A lysine stands out on the otherwise largely hydrophobic helix at the heart of this site, offering both a positive charge and a long hydrocarbon stem. The target was a DUF3850 domain-containing protein from Rosenbergiella, possibly a single domain of it, and the binder was a 124-residue nanobody. All structures and outcomes described here came from model predictions, and none from experiment.

Target sequence: MAVIHELKINPEYFVEVKDGRKKAELRKADREFLRGDYLLLREWNGYRFDRQLPVKVTHILPVRDFIPGGDDWVIMSFRMVTLDDISEIISAKVNDAGESL

Starting nanobody: QVKLEESGGGLVQAGGSLRLSCAASERLDILYAIAWFRQAPGAEREFVAVIGWGSGSTYYADSVKGRFTISRDNAKVTVYLQMNNLKREDTAVYFCAVENLFTSRLNRGEPDYWGQGTQVTVSS

Predicted structure:
Amino acid sequence: MAVIHELKINPEYFVEVKDGRKKAELRKADREFLRGDYLLLREWNGYRFDRQLPVKVTHILPVRDFIPGGDDWVIMSFRMVTLDDISEIISAKVNDAGESL
Amino acid sequence: QVKLEESGGGLVQAGGSLRLSCAASERLDILYAIAWFRQAPGAEREFVAVIGWGSGSTYYADSVKGRFTISRDNAKVTVYLQMNNLKREDTAVYFCAVENLFTSRLNRGEPDYWGQGTQVTVSS
């Protein structure tokens, strides 16, 4: 089951993702990121959150394999969320509610 | 901030029908779903139905499948719950809620905003 990760993003980079020019994020893996997970990119302007943008992780590149000192870093490639992705998320939430309640 | 306004509740005989409406104060996008929940006296609030705003995907609690239909009108920014073949156990306050589909992990997310609720009472 895919996980949703909320991540802060600088407005400058948010715009690039929103416009389809930026398709990857470099992050410290302070949690387990997996292919097929979702990132909710939350635009942070220094004092409050503004816009949000969902993307789906398509690939994870461990930085340690290429750069000394990169042991805890990954590059996550991602794509824009589709309607099929949305349907899957809703289905998972409904099934989880039924199992947990 | 999105405001939700429910309407359409009331008293109805068992076997009857009601249509609930949930109007949102602002346009929604692909991030959001609108759900109906209900709460009977002395019970916890329970899930009834959900529709993804962008996708139109619908899902129902087992207790209402085949009897209730959720739908949307994008132009009016309104979600409807058509309730047919009503039973006494359907008596509850019905709430609509808007949920950002991406603000929770794999566990259920808490809806971002709730309406004030509308009473549905099914008499025998």

Residues are numbered sequentially along each chain, without an antibody numbering scheme. The lysine, K93, followed target I86, I89 and I90 along the helix, near strands bearing I4, Y38, L40, Q52 and P54. Each step altered the incumbent, the best design up to that point, and every substitution was in the binder.

## Step 1: L31K and L101Y

Binder L31, in CDR1, lay against target Q52 and P54, while binder L101, in CDR3, met I90 and K93. The double variant was a poorer predicted binder and was dropped. It could not be placed reliably on the target. A new charge or a bulky ring may have disturbed these nonpolar contacts.

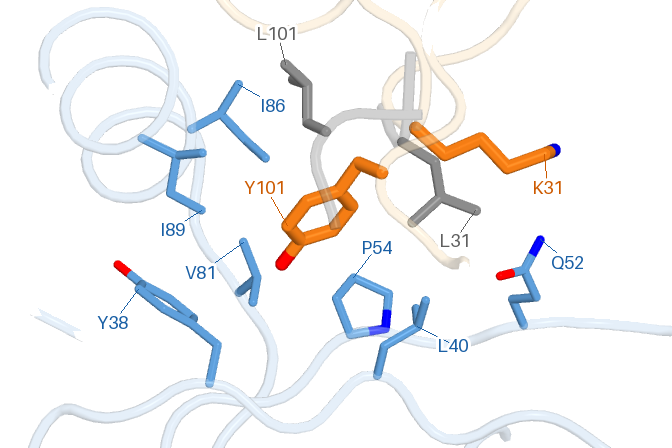
L31K and L101Y, overlaid on the earlier pose near target Q52, P54, I86 and I89, with old side chains gray, new ones orange and target residues blue. Only one of the repeated predictions is pictured each time, with dashes for its possible hydrogen bonds; the text follows the consensus of the predictions, so the two can differ.

## Step 2: S55G and G109I

S55, in CDR2, rested on target I86, and G109, in CDR3, had no lasting contact. Predicted affinity rose, making this the incumbent. G55 only grazed target L83, but I109 lay against K93. Covering the lysine's stem plausibly helped, although the glycine may also have contributed.

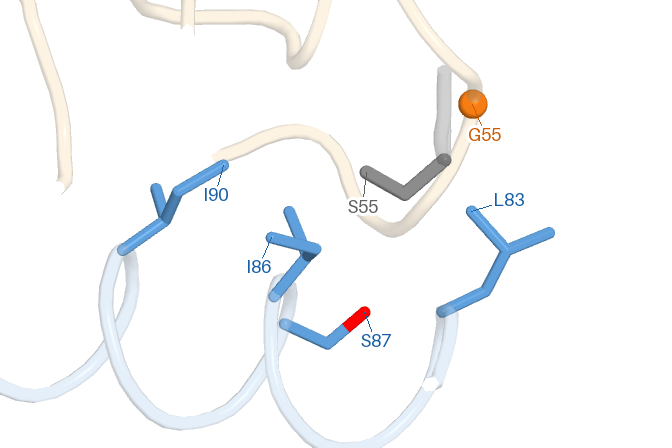
S55G beside target L83, I86, S87 and I90.

## Step 3: I30Y, G56K and L101E

I30, in CDR1, brushed target I86, and G56, in CDR2, had no regular partner. Binder L101 now sat among I86, I89, I90 and K93. The substitutions were predicted to impair binding severely and were discarded. No trustworthy binding geometry emerged. Glutamate might pair with K93, but burying it among isoleucines was probably costly, and the other substitutions may have added to the harm.

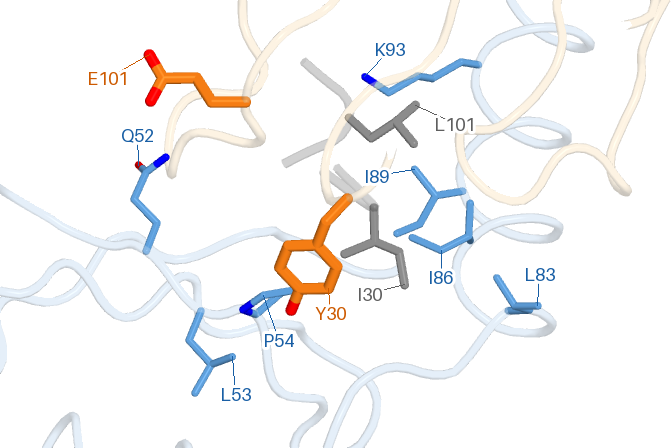
L101E and I30Y, overlaid on the earlier pose near target P54, L83, I86, I89 and K93.

## Step 4: L31M and N107R

L31 still touched target Q52 and P54, while N107, in CDR3, skimmed K93 and D96. This pair was predicted to stabilize the complex and was kept. M31 also reached target L40, and binder I30 gained V81 and L83. R107 made only light contact with K93, D96 and A97. Flexible methionine may have fitted the strand surface better, though its effect was not separated from the arginine's.

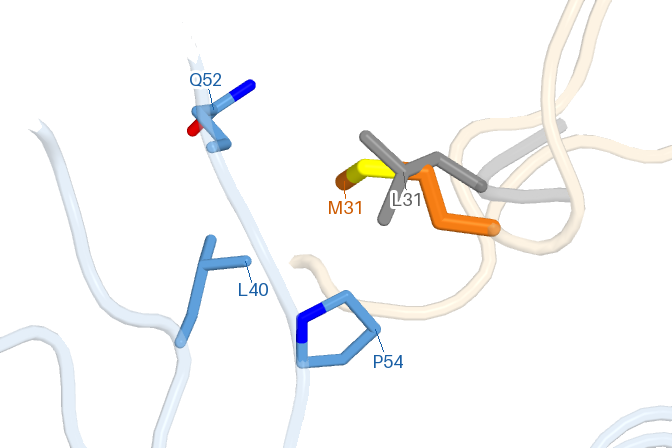
L31M with target L40, Q52 and P54.

## Step 5: F102L

F102, in CDR3, filled a pocket between strands and helix, lined by target I4, Y38, L40, P54, V81, I86 and I89. With leucine there, predicted affinity fell sharply, so phenylalanine stayed. L102 retained only I4 and P54, while binder I30 lost V81 and binder L101 lost I86. Hydrophobicity alone was apparently insufficient without the ring's size and shape.

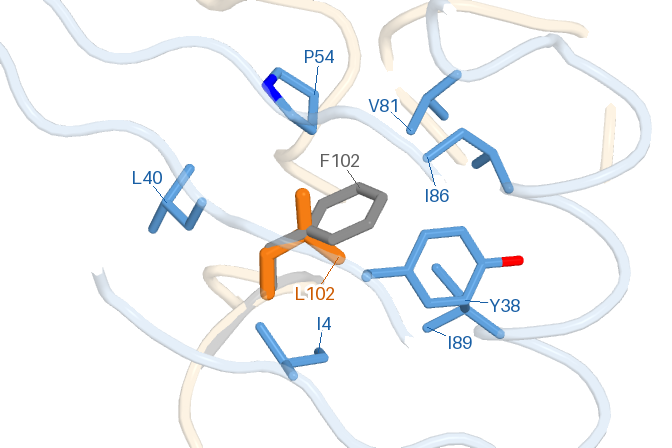
F102L amid target I4, Y38, L40, P54, V81, I86 and I89.

## Step 6: L106S

L106, in CDR3, leaned on target I4. The serine variant was a much better predicted binder and became the incumbent. Both S106 and binder R108 formed backbone hydrogen bonds with K93, although R108 left A97. Binder A33 gained I90, and S57 exchanged its earlier contacts with S87 for a backbone hydrogen bond. The smaller residue probably let the loop settle around the lysine, outweighing the loss of a hydrophobic contact.

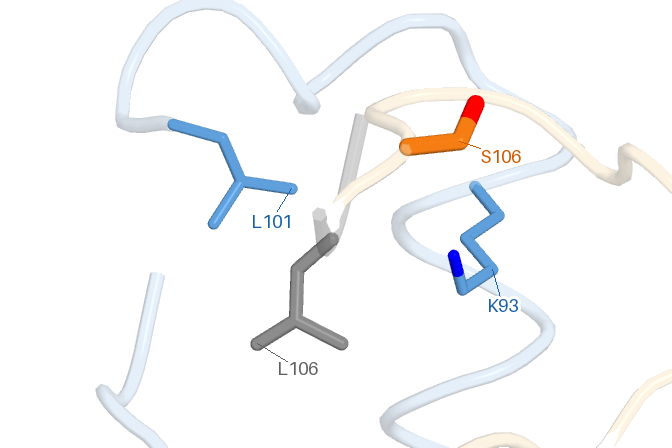
L106S near target K93 and L101, with the old binder overlaid on the new pose.

## Step 7: G52D and L101N

G52, in CDR2, lightly touched target I86 and I90, and binder L101 occupied its patch of I86, I89, I90 and K93. Predicted affinity decreased steeply, and neither substitution was retained. The variant's position on the target was uncertain. Both introduced polar groups beside isoleucines, which cannot replace hydrogen bonds lost to water, so either could have been responsible.

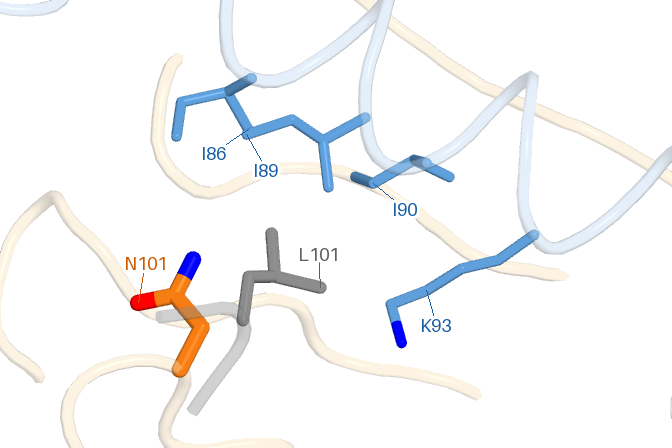
L101N, overlaid on the earlier pose with target I86, I89, I90 and K93.

## Step 8: V50G and L101P

V50, in CDR2, contacted target I90, which also belonged to binder L101's patch. The pair was predicted to destabilize the complex greatly and was set aside. G50 lost contact, while P101 kept I90 and made a backbone hydrogen bond with K93. The nanobody shifted, with R107 gaining D96 but I30 leaving V81, T82 and L83. Shortening both side chains likely left the helix poorly covered.

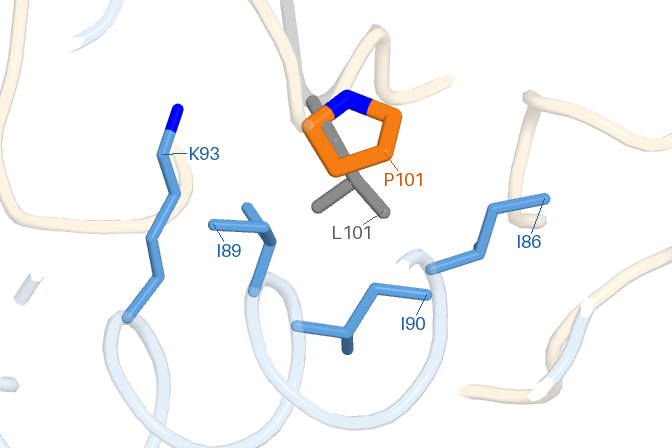
L101P against target I86, I89, I90 and K93.

## Step 9: F102Y and R108K

F102 filled its hydrophobic pocket, while R108, in CDR3, had a salt bridge to target D96 and a backbone hydrogen bond with K93. The result was a far poorer predicted binder, leaving the incumbent in place. Y102 touched only I4, Y38 and P54, and K108 kept the backbone bond but lost D96. In a shifted pose, binder I30 traded V81, T82 and L83 for P54. New hydrogen bonds from binder D29 to Q52 and S104 to K93 did not compensate. The pocket may have excluded tyrosine's hydroxyl, but the lost salt bridge could also have mattered.

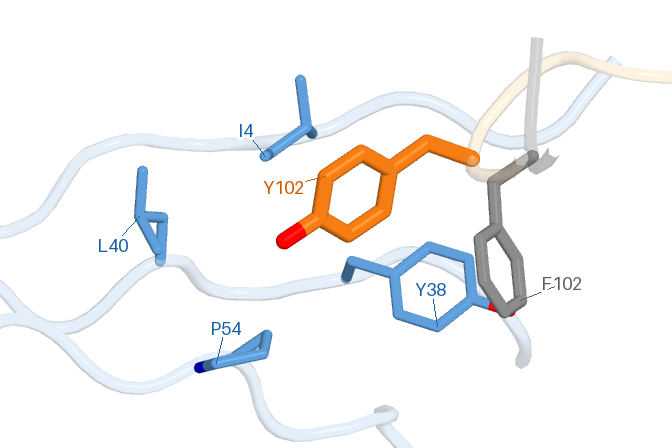
F102Y near target I4, Y38, L40 and P54, with the old binder overlaid on the new pose.

## Step 10: G54L, T58A and E110K

G54, in CDR2, grazed target L83. Neither T58, in CDR2, nor E110, in CDR3, had a consistent partner. Predicted affinity increased, and all three were carried forward. L54 still only skimmed L83, and A58 and K110 made no lasting contact, although binder R107 now lay against D96. The contacts did not clearly explain the gain.

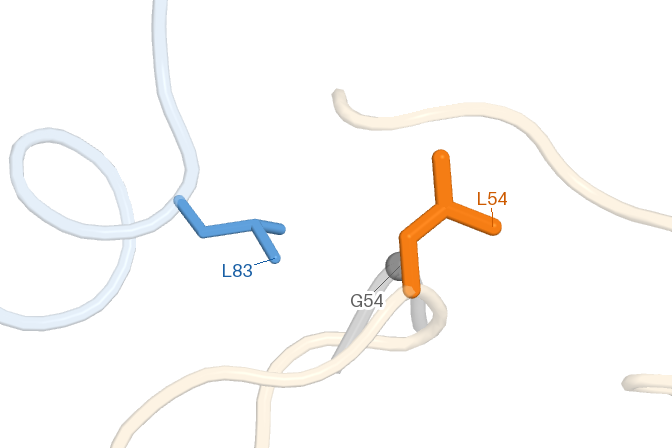
G54L next to target L83.

## Step 11: L54D, G56R and L101H

L54 brushed target L83, G56 brushed L83 and S87, and binder L101 covered I86, I89, I90 and K93. Together the substitutions were predicted to impair binding badly, and they were rejected. No dependable pose was found. Polar groups probably suited this greasy surface poorly, though histidine could not be singled out.

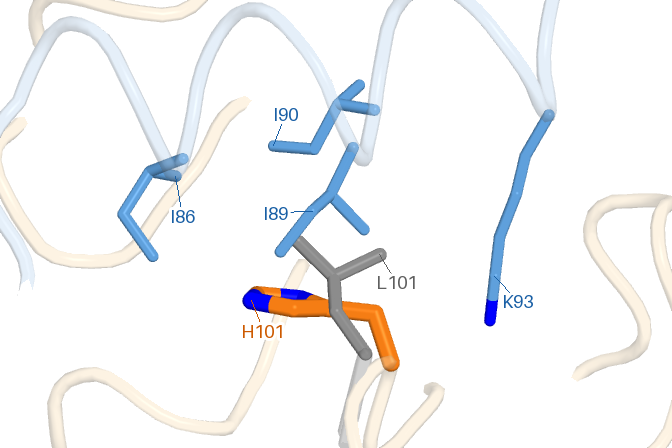
L101H with target I86, I89, I90 and K93.

## Step 12: F102H

F102 again spanned the pocket from target I4 and Y38 to I86 and I89. Histidine made predicted affinity fall a long way and was not adopted. H102 touched only L40, while binder M31 lost Q52 and binder L101 lost I90. A smaller, polar ring seemingly could not fill this site, consistent with the leucine and tyrosine results.

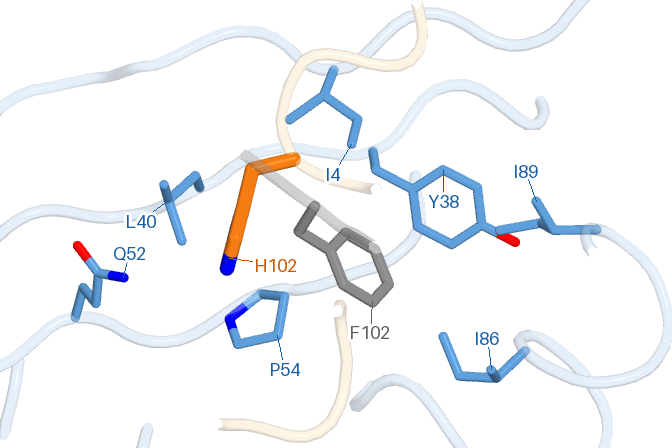
F102H among target I4, Y38, L40, Q52, P54, I86 and I89.

## Step 13: R107K

R107 lay against target D96 and formed a salt bridge with it. Predicted affinity was essentially unchanged by lysine, and the incumbent stood. K107 merely grazed A92 and K93, and binder R108 lost its backbone bond with K93. These peripheral interactions may have been worth little, since water competes well for exposed polar groups.

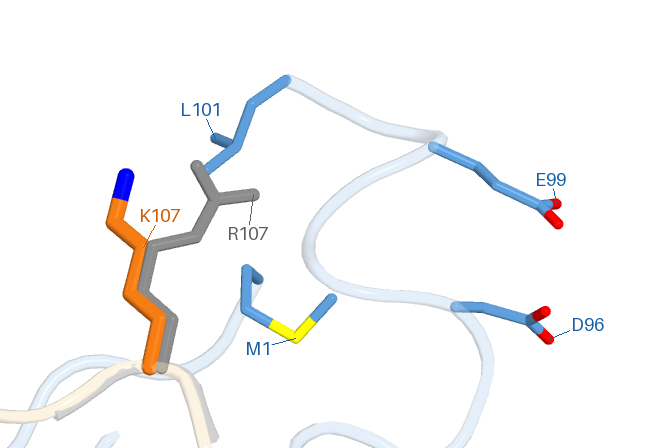
R107K near target M1, D96, E99 and L101.

## Step 14: L54P

L54 had only glancing contact with target L83. Proline was predicted to destabilize the complex, so leucine remained. P54 itself sat more firmly on L83, but binder I30 lost that residue and R108 lost its backbone bond with K93. Proline's rigid backbone may have bought a local contact at the expense of the wider fit.

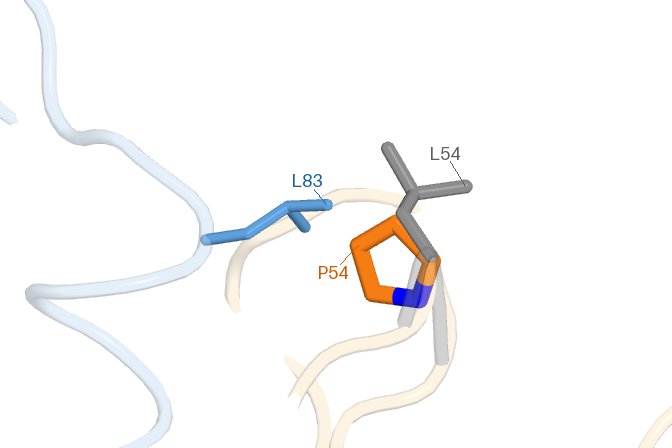
L54P beside target L83.

## Step 15: K110E

K110 had no persistent contact with the target. Restoring the original glutamate left predicted affinity about the same, and the incumbent kept lysine. E110 likewise found no partner. This suggested that the gain in step 10 owed more to G54L, T58A or both.

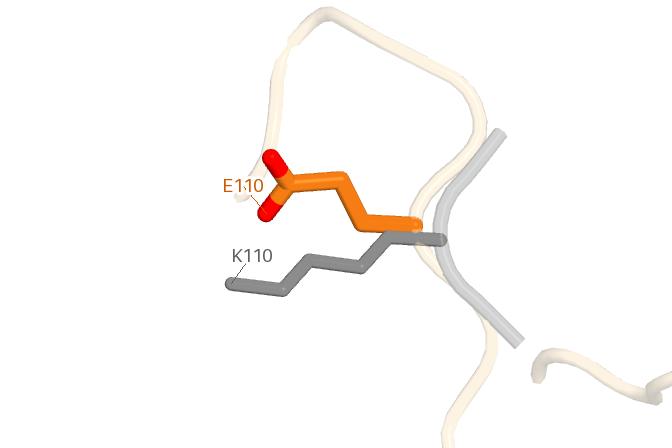
K110E, with no target residue close enough to draw.

## Step 16: E99I and I109D

Binder E99, in CDR3, formed a salt bridge with target K93, while I109 lay against the same lysine. Predicted affinity decreased, and the pair was dropped. I99 touched target L101, and D109 skimmed target S100 without pairing with K93. Binder A33 lost I90, Y59 lost V94, and S106 lost its backbone bond with K93. Removing both charged and nonpolar partners of the lysine probably loosened the hold on the helix.

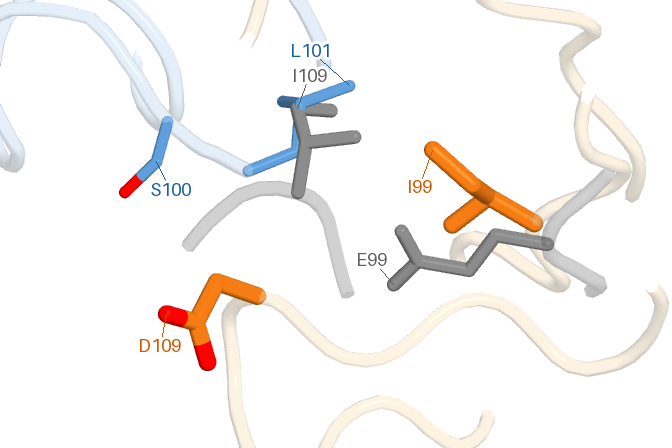
E99I and I109D near target S100 and L101, with the old binder overlaid on the new pose.

## The final design and its target

The best design was the incumbent from step 10, carrying L31M, G54L, S55G, T58A, L106S, N107R, G109I and E110K. It was a far better predicted binder than the start, with a confidently modelled interface.

Final nanobody: QVKLEESGGGLVQAGGSLRLSCAASERLDIMYAIAWFRQAPGAEREFVAVIGWLGGSAYYADSVKGRFTISRDNAKVTVYLQMNNLKREDTAVYFCAVENLFTSRSRRIKPDYWGQGTQVTVSS

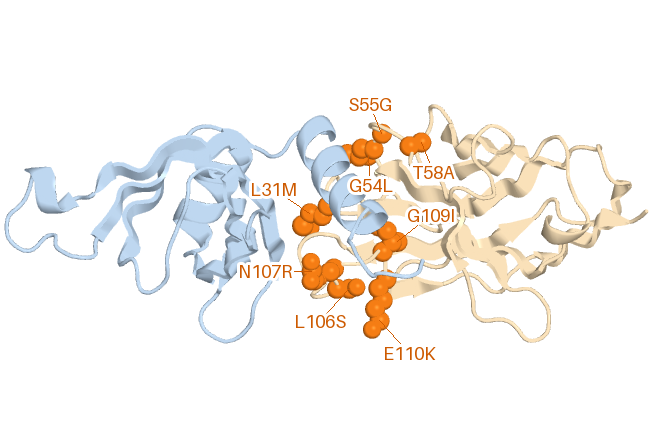
The whole final complex, with the target pale blue, the binder pale orange and side chains that differ from the start as orange spheres.

Above all, the predictions favored phenylalanine at binder position 102, filling the pocket between strands and helix. They also favored keeping leucine at 101 against target I86, I89 and I90, although it was never replaced alone. Nonpolar I30 and M31 covered the neighboring surface, while binder A33, V50, Y59 and framework F47 covered the helix around I90 and V94.

Around target K93, the favored arrangement combined an acid at binder 99, a hydrophobic side chain at 109 and serine at 106, which accompanied backbone hydrogen bonds to the lysine. Position 107 accepted arginine or lysine, and 110 accepted either charge. The predictions argued against smaller or more polar residues at 102, proline at 54, and combinations that put polar groups on the helix's hydrophobic face or stripped away its cover.